Mutations in a minibinder against a Zhihengliuella WGR domain protein

The binder covers a surface of the target, a DNA-binding WGR domain protein from Zhihengliuella, where β-strands lie beside a helical stretch. The surface has a hydrophobic middle and polar, often charged, edges. All structures and effects of mutation described here come from computational prediction, with nothing measured.

Target sequence: MAIIRTFRRNDDGSLDFREAWYESYEDDTLGQFVVNHGAVGHTSTTKDVKDVDEETGASLLAAFEAQCAEDGYAEIPVEQQFWAIAQWPAKTAGAYAERLRDTAVQVLTGHLAWRGLGTIERTSFGTGTLNLHILTPDAKKVVPALKAAVREHDLDLAKLRIGVAPYSEPTVLKQKHPSPPKPFSID

Starting 90-residue binder: SKEDLEEVKFIVAFMVALLKIQVKKAKRKLGLKIGVEITVEVDENFNVKLEIEIEESDSKKSKIFKKIAKAKVKEAKKEIEQWIKDFLSQ

Predicted complex (target, then binder):
């Protein structure tokens, strides 16, 4: 599923977002077109157009892009974005670590999407760790959002660590959670 | 407010995009290749101007299409105006 995600920087420094996609219903030629929009870091608003075919969805995506451009929205180049790493200990058998990964991906994907805070691009296992690699337009707001998501769901907040790095310098990770900061590694 | 106007223009653009697709499909179903243009304007007082311009043609199918298309535009304008009214009443 391809998502078009655009942003606009306001005069006060805040960031607004608009994203849209088409998704087919299971085993169907029809689906829905969805728009999600709001202020980055805050719960968003959705609007959907149900029971439309893929051709209609593509036309609505094109209209979405045109309206966003007219309103001053644009994609944020990845070079202006950040990596955020959500990390847990994963020293148990492979099945446990895989279940933890799958749960974390499911929980965080939705929580981040509702707030325009980015996407999980990949997962990795380091020496005794599970790492979720999140590409985010807002490093300051993503940290508290991750903590809130973990607190609200079946994930271990007490063992969560979060590191942040600029997109172009992925090895320069700085721990943002917990305090005080300690060296942070995904290896 | 300016923020309300921006939100209304954004949502109305989707409602009009769907209308344009529906009109294009009706034209295609009748095998017509005539030009059709739909325009929308929302002013600072939230008044909606939704208009359709259809290339002149004397064919029987073109007359059927014009009737269908104008009915769809009238219905869409009514829906847009109702949505705006509900939005501003929040």
């Amino acid at each position: 599923m391809a998502i078009i995600r655009t942003f606009r920087r306001n005069d006060d420094g805040s960031l607004d977002f608009r994203e849209a996609w088409y998704e087919s219903y299971e085993d169907d030629t029809l689906g829905q077109f969805v728009v999600n929009h709001g202020a980055v870091g805050h719960t968003s608003t959705t609007k959907d157009v149900k029971d439309v075919d893929e051709e209609t969805g593509a036309s609505l995506l094109a209209a979405f892009e045109a309206q966003c451009a007219e309103d001053g929205y644009a994609e944020i180049p990845v070079e202006q974005q950040f990596w955020a790493i959500a990390q847990w200990p994963a020293k148990t058998a492979g099945a446990y670590a895989e279940r933890l990964r799958d749960t974390a991906v499911q929980v965080l994907t939705g929580h981040l999407a509702w707030r325009g805070l980015g996407t999980i691009e990949r997962t990795s296992f380091g020496t005794g760790t599970l790492n979720l690699h999140i590409l985010t337009p807002d490093a300051k707001k993503v940290v508290p959002a991750l903590k809130a998501a973990v607190r609200e769901h079946d994930l271990d907040l007490a063992k969560l660590r979060i590191g942040v790095a600029p997109y172009s310098e992925p090895t320069v990770l700085k721990q943002k959670h917990p305090s005080p900061p300690k060296p942070f590694s995904i290896d | 407010s300016k923020e309300d106007l921006e939100e209304v223009k954004f949502i109305v653009a989707f409602m009009v995009a769907l209308l344009k697709i529906q009109v294009k499909k009706a034209k295609r179903k009748l095998g017509l290749k005539i030009g059709v243009e739909i325009t929308v304007e929302v002013d600072e007082n939230f008044n909606v101007k939704l208009e359709i311009e259809i290339e002149e043609s004397d064919s029987k199918k073109s007359k059927i299409f014009k009737k269908i298309a104008k009915a769809k535009v009238k219905e869409a304008k009514k829906e847009i105006e109702q949505w705006i009214k509900d939005f501003l009443s929040q």

Every mutation falls in the binder's first helix, which faces this surface. Each design is built from and compared with the reference, the best design so far, initially the starting binder.

The first design combines F10Y, L18Y and I21N and is predicted to bind worse than the reference. In the reference, binder Phe10 lies among target Arg18, Val35, His37, Phe64 and Gln67, binder Leu18 meets target Val49, and binder Ile21 meets target Thr56, Ser59 and Leu60. All three replacements add polarity, but the variant cannot be placed reliably, and none can be singled out.

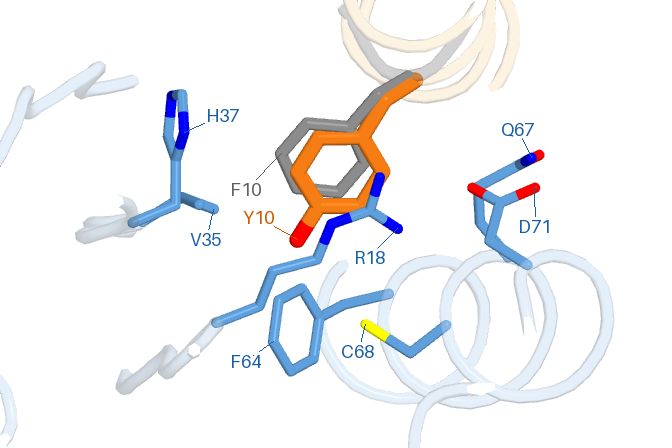
F10Y, overlaid on the reference pose near target Arg18, Phe64 and Gln67, with the old side chain gray, the new one orange and target residues blue. Dashes in these pictures mark polar contacts in a single prediction; a bond that most other predictions lack is treated as absent in the text.

For A13L, A17G and I21M together, the predicted result is a loss relative to the reference. Binder Ala13 originally contacts target Gln67, and binder Ala17 grazes target Leu60 and Ala63. Glycine may weaken the helix and the longer side chains may crowd the interface, but the binding mode is too uncertain to tell.

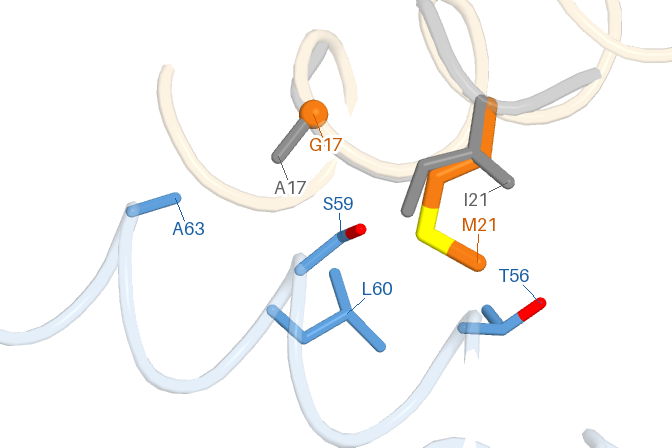
I21M and A17G, overlaid on the reference pose near target Thr56, Ser59, Leu60 and Ala63.

Modelling I21K alone suggests poorer binding. No dependable complex emerges to replace the isoleucine's contacts with target Thr56, Ser59 and Leu60. A long, charged side chain probably fits badly so close to the target helix.

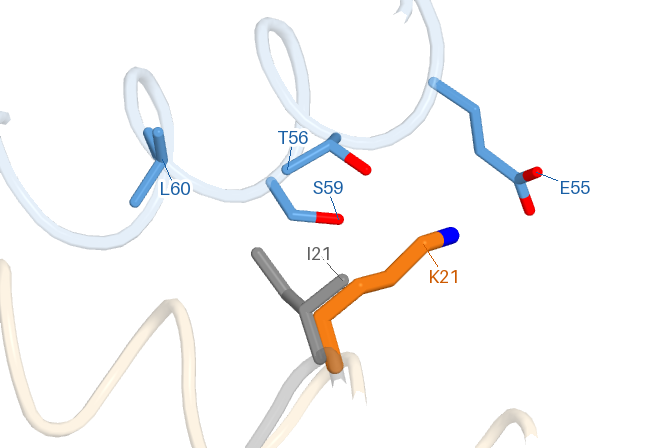
I21K with target Glu55, Thr56, Ser59 and Leu60.

F14L with L18I pushes predicted binding sharply upward. Binder Phe14 contacts target Phe33, Val35 and Phe64, whereas Leu14 contacts target Phe33 and Leu60. Binder position 18 switches from target Val49 to Leu60. Binder Glu6 and Glu7 gain salt bridges to target Arg18 and Lys47, respectively, while binder Phe10, Ala13 and Ile21 give up some contacts. The pair may let the helix settle differently on the hydrophobic patch, and it becomes part of the reference.

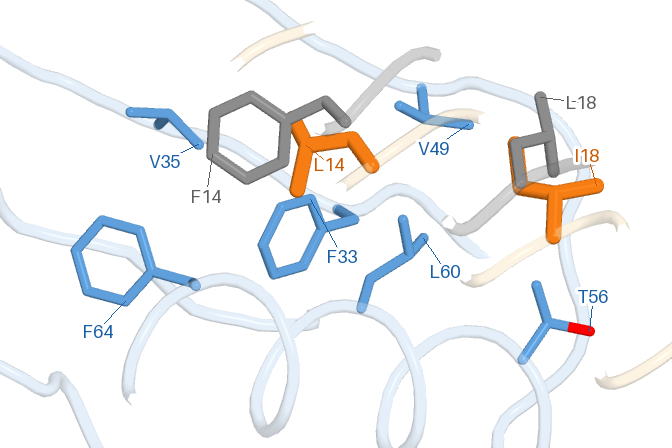
F14L and L18I with target Phe33, Val35, Val49, Leu60 and Phe64.

E6Y with L14W is predicted to be much worse than the new reference, and yields no trustworthy complex. Tyrosine removes the charge with which binder Glu6 pairs with target Arg8 and Arg18. Tryptophan may also be too large for the space binder Leu14 fills beside target Phe33 and Leu60.

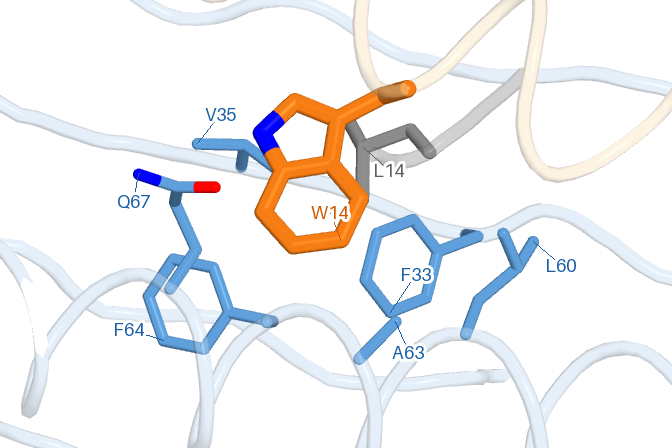
L14W with target Phe33, Val35, Leu60 and Phe64.

With R28M, the computed result is a large loss. Binder Arg28 forms a salt bridge with target Glu55, whereas the uncharged methionine finds no stable partner. Binder Ala17 also loses its backbone hydrogen bond to target Ser59, and new contacts elsewhere do not compensate. The salt bridge probably anchors this end of the interface.

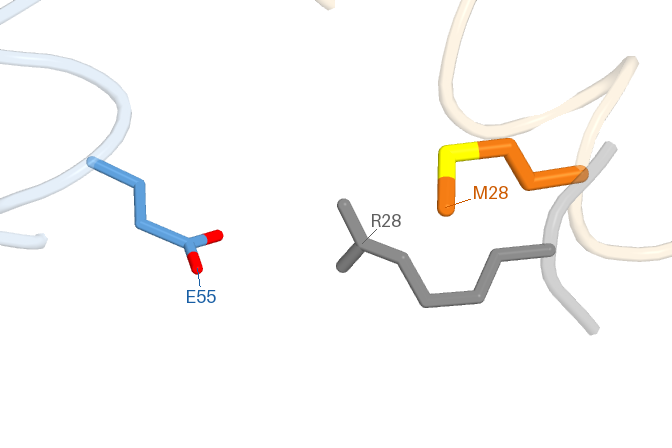
R28M with target Glu55.

Modelling I11E, L14I and I18W suggests much poorer binding. Binder position 11 trades nonpolar contact with target Lys47 for a salt bridge to it and a hydrogen bond to target His37. Binder Ile14 contacts target Phe64 instead of Phe33 and Leu60, and binder Trp18 leaves target Leu60 for Val49, Val52 and Thr56. The salt bridges from binder Glu6 to target Arg18 and binder Glu7 to target Lys47 disappear. New contacts evidently need not mean a better fit.

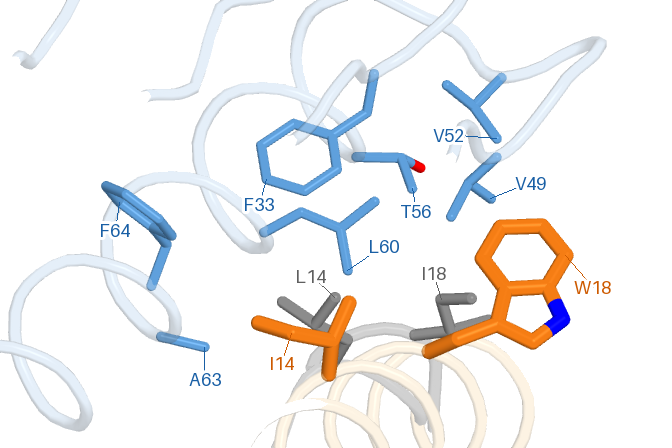
I18W and L14I with target Phe33, Val49, Val52, Thr56, Leu60 and Phe64.

I11W with I21Y drives predicted binding far downward. In the reference, binder Ile11 rests against target Lys47, and binder Ile21 against target Glu55 and Ser59. The aromatic rings may be too bulky for these sites, though the variant's position is unresolved and either could be responsible.

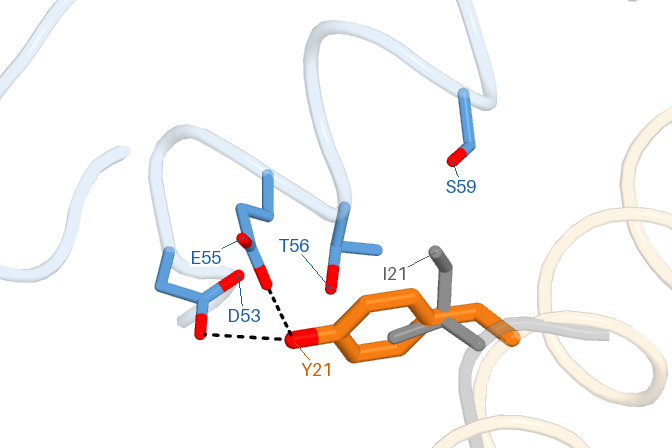
I21Y with target Asp53, Glu55, Thr56 and Ser59.

I18T is predicted to be much worse than the reference. Binder Ile18 sits against target Leu60, while the smaller, polar threonine only brushes target Val49 and Leu60. The salt bridges from binder Glu6 to target Arg18 and binder Glu7 to target Lys47 are lost again, suggesting that hydrophobic contact here helps to position the whole helix.

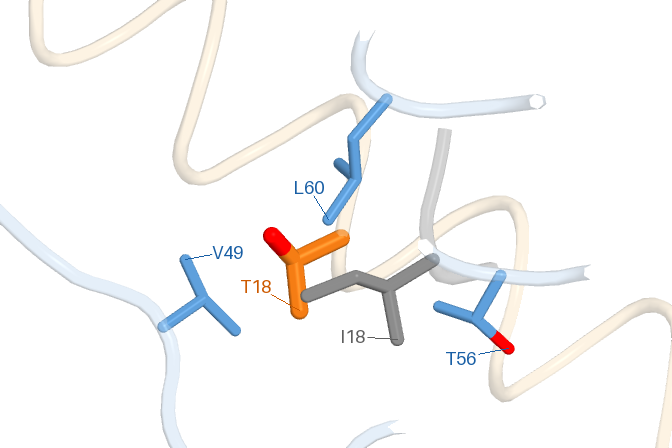
I18T with target Val49, Thr56 and Leu60.

For A13K, L14I and R28Y, the prediction is a large loss. Binder Lys13 makes fuller contact with target Gln67 than alanine does, but binder Ile14 again exchanges target Phe33 and Leu60 for Phe64. Binder Tyr28 has no lasting contact to replace the salt bridge with target Glu55. This agrees with R28M, although the three effects cannot be separated.

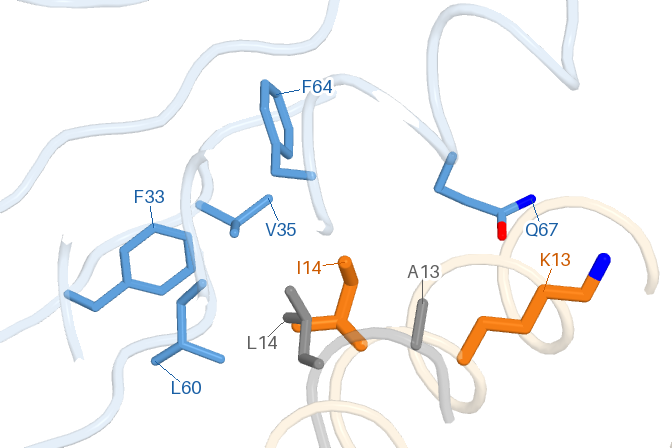
L14I and A13K with target Phe33, Leu60, Phe64 and Gln67.

Modelling L14G suggests far poorer binding, with no well-defined complex. Glycine removes the side chain that contacts target Phe33 and Leu60, probably leaving a gap in the hydrophobic center and making the binder helix less stable.

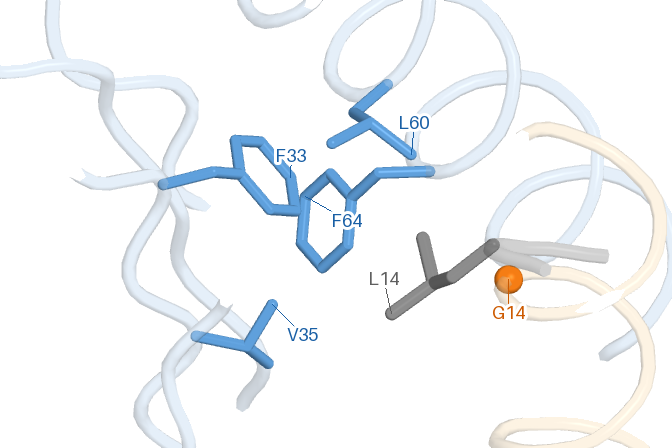
L14G with target Phe33, Val35, Leu60 and Phe64.

I21T moves predicted binding upward. Like isoleucine, binder Thr21 contacts target Glu55, but it also meets target Thr56 and turns a simple contact with target Ser59 into a hydrogen bond. A small, branched side chain with a hydroxyl appears to suit this polar part of the target helix. The mutation is carried forward.

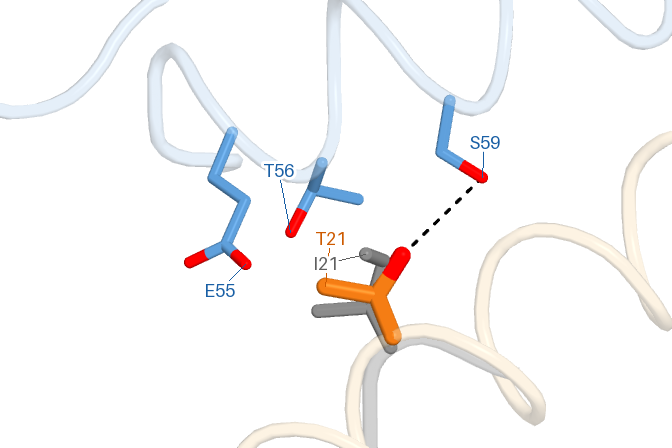
I21T with target Glu55, Thr56 and Ser59.

I11V with L14R is predicted to be much worse than the updated reference, and the binder cannot be located with confidence. Valine shortens the side chain next to target Lys47. Arginine is the likelier cause, since it would put a charge where binder Leu14 meets nonpolar target Phe33 and Leu60.

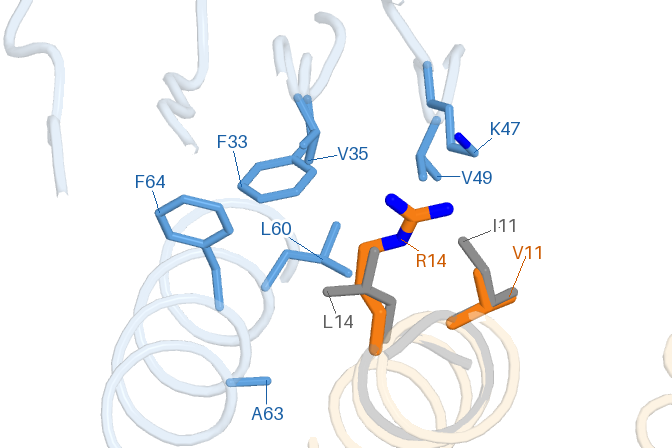
L14R and I11V, overlaid on the reference pose near target Phe33, Lys47, Leu60 and Phe64.

For E7W, F10L and I11V, the computed result is a gain. Binder Glu7's salt bridge with target Lys47 gives way to a tryptophan lying across target Val35, His37 and Lys47. Binder Leu10 keeps the phenylalanine's contacts with target Arg18, Phe64 and Gln67 but leaves Val35, and binder Val11 still meets target Lys47. The broad ring may cover the strands well while smaller neighbors make room for it. All three mutations enter the reference, with their individual contributions unknown.

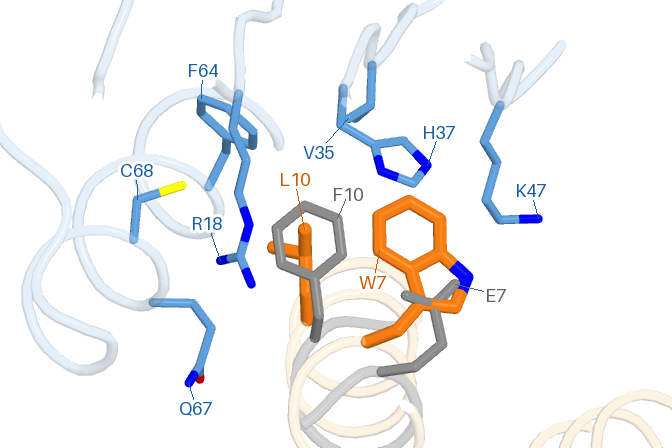
F10L and E7W with target Arg18, Val35, His37, Lys47, Phe64 and Gln67.

Modelling E6L suggests poorer binding. Binder Glu6 forms a salt bridge with target Arg8, whereas leucine only rests against target Asp71. Binder Ala17 also loses contact with target Ser59. A nonpolar side chain seems a poor substitute for the ion pair at this charged edge.

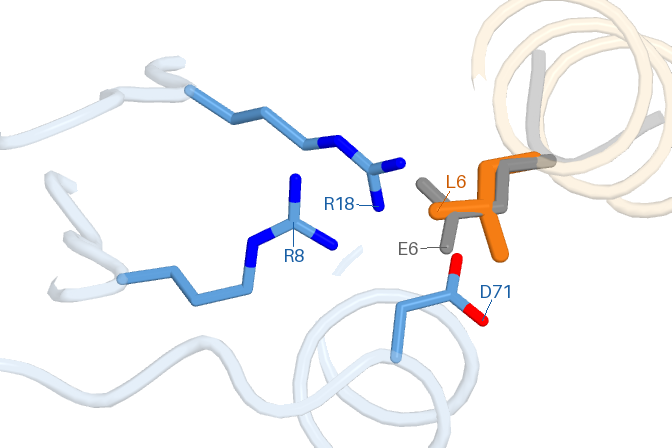
E6L with target Arg8, Arg18 and Asp71.

L10T sends predicted binding steeply downward and leaves the binding mode undetermined. Binder Leu10 fills the space between target Arg18, Phe64 and Gln67. Threonine is probably too short and polar to do so, in contrast to its good fit at binder position 21.

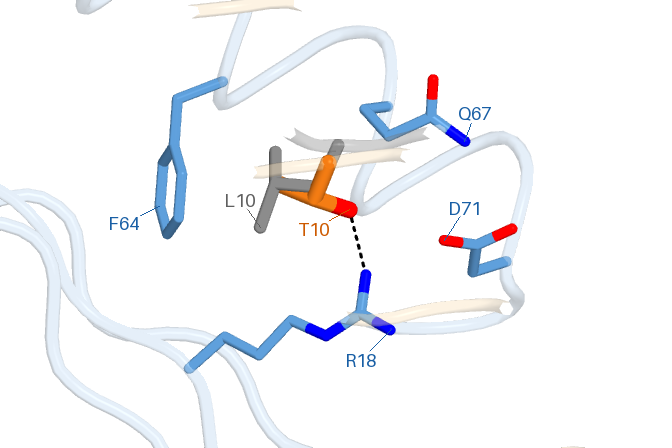
L10T with target Arg18, Phe64, Gln67 and Asp71.

K9R is predicted to be about equivalent to the reference. Both side chains are positively charged and only skim target Gln67, so the exchange changes little at the interface. The binder keeps Lys9.

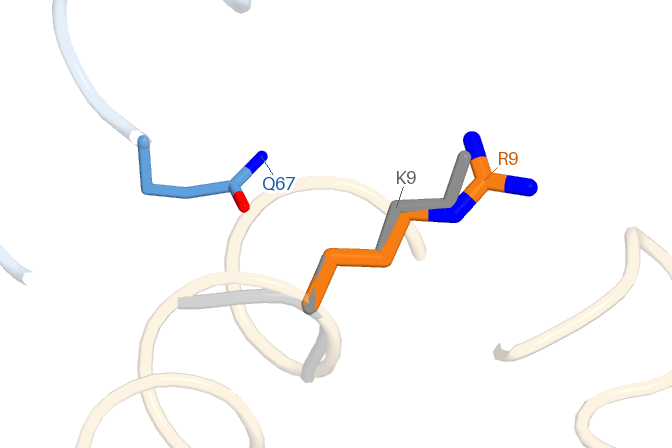
K9R with target Gln67.

With A17L, the predicted result is a large loss. Binder Leu17 still contacts target Ser59 and Leu60 but lacks alanine's backbone hydrogen bond to Ser59. Binder Leu14 loses target Phe33, and binder Thr21 loses target Glu55 and Thr56, despite new contacts elsewhere. The larger side chain probably wedges the two helices apart.

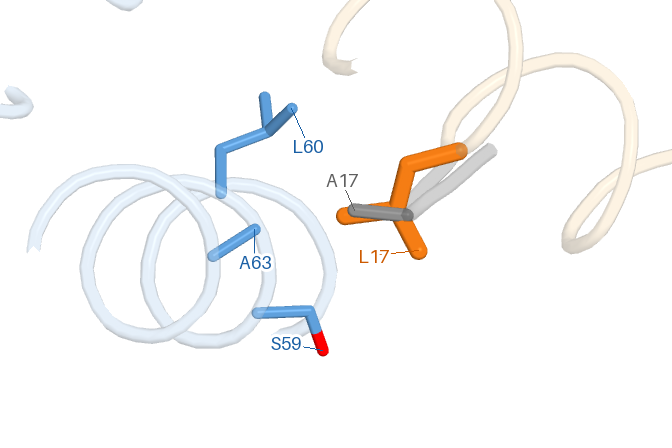
A17L with target Ser59, Leu60 and Ala63.

The best design overall therefore carries E7W, F10L, I11V, F14L, L18I and I21T. It is predicted to bind far better than the starting binder, and its interface is modelled with confidence.

Final sequence: SKEDLEWVKLVVALMVAILKTQVKKAKRKLGLKIGVEITVEVDENFNVKLEIEIEESDSKKSKIFKKIAKAKVKEAKKEIEQWIKDFLSQ

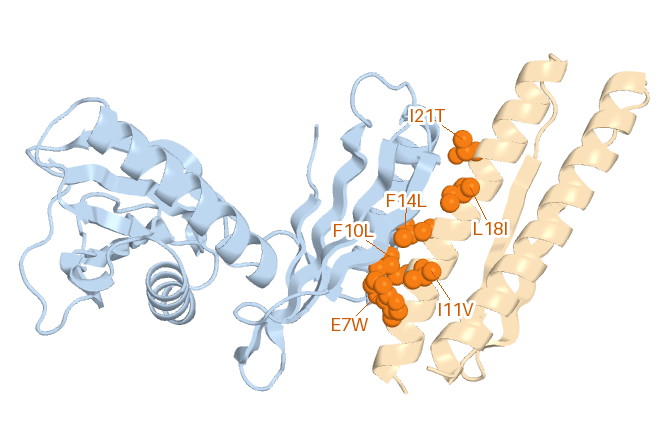
The final complex, with the target pale blue, the binder pale orange and side chains that differ from the start as orange spheres.

For this target, the predictions favor medium-sized aliphatic side chains at the center of the interface. Binder Leu14 covers target Phe33, Leu60 and Phe64, binder Ile18 meets target Leu60, and binder Leu10 fits between target Arg18, Phe64 and Gln67. Over the target's Val35, His37 and Lys47, they favor binder Trp7 in combination with Leu10 and Val11. Against the target helix, they favor small residues, with binder Ala17 allowing a backbone hydrogen bond to target Ser59 and binder Thr21 offering a hydroxyl to the same residue.

At the edges, the predictions favor complementary charges, pairing binder Glu6 with target Arg8 and binder Arg28 with target Glu55. Binder Lys25 also pairs with target Asp53, though it is never varied. The changes to avoid are those that remove the charge at binder position 6 or 28, put threonine at 10 or 18, strip the side chain from 14, enlarge 17 or place lysine at 21. Tryptophan, arginine and isoleucine at 14 also look unfavorable, but each appears only alongside other mutations.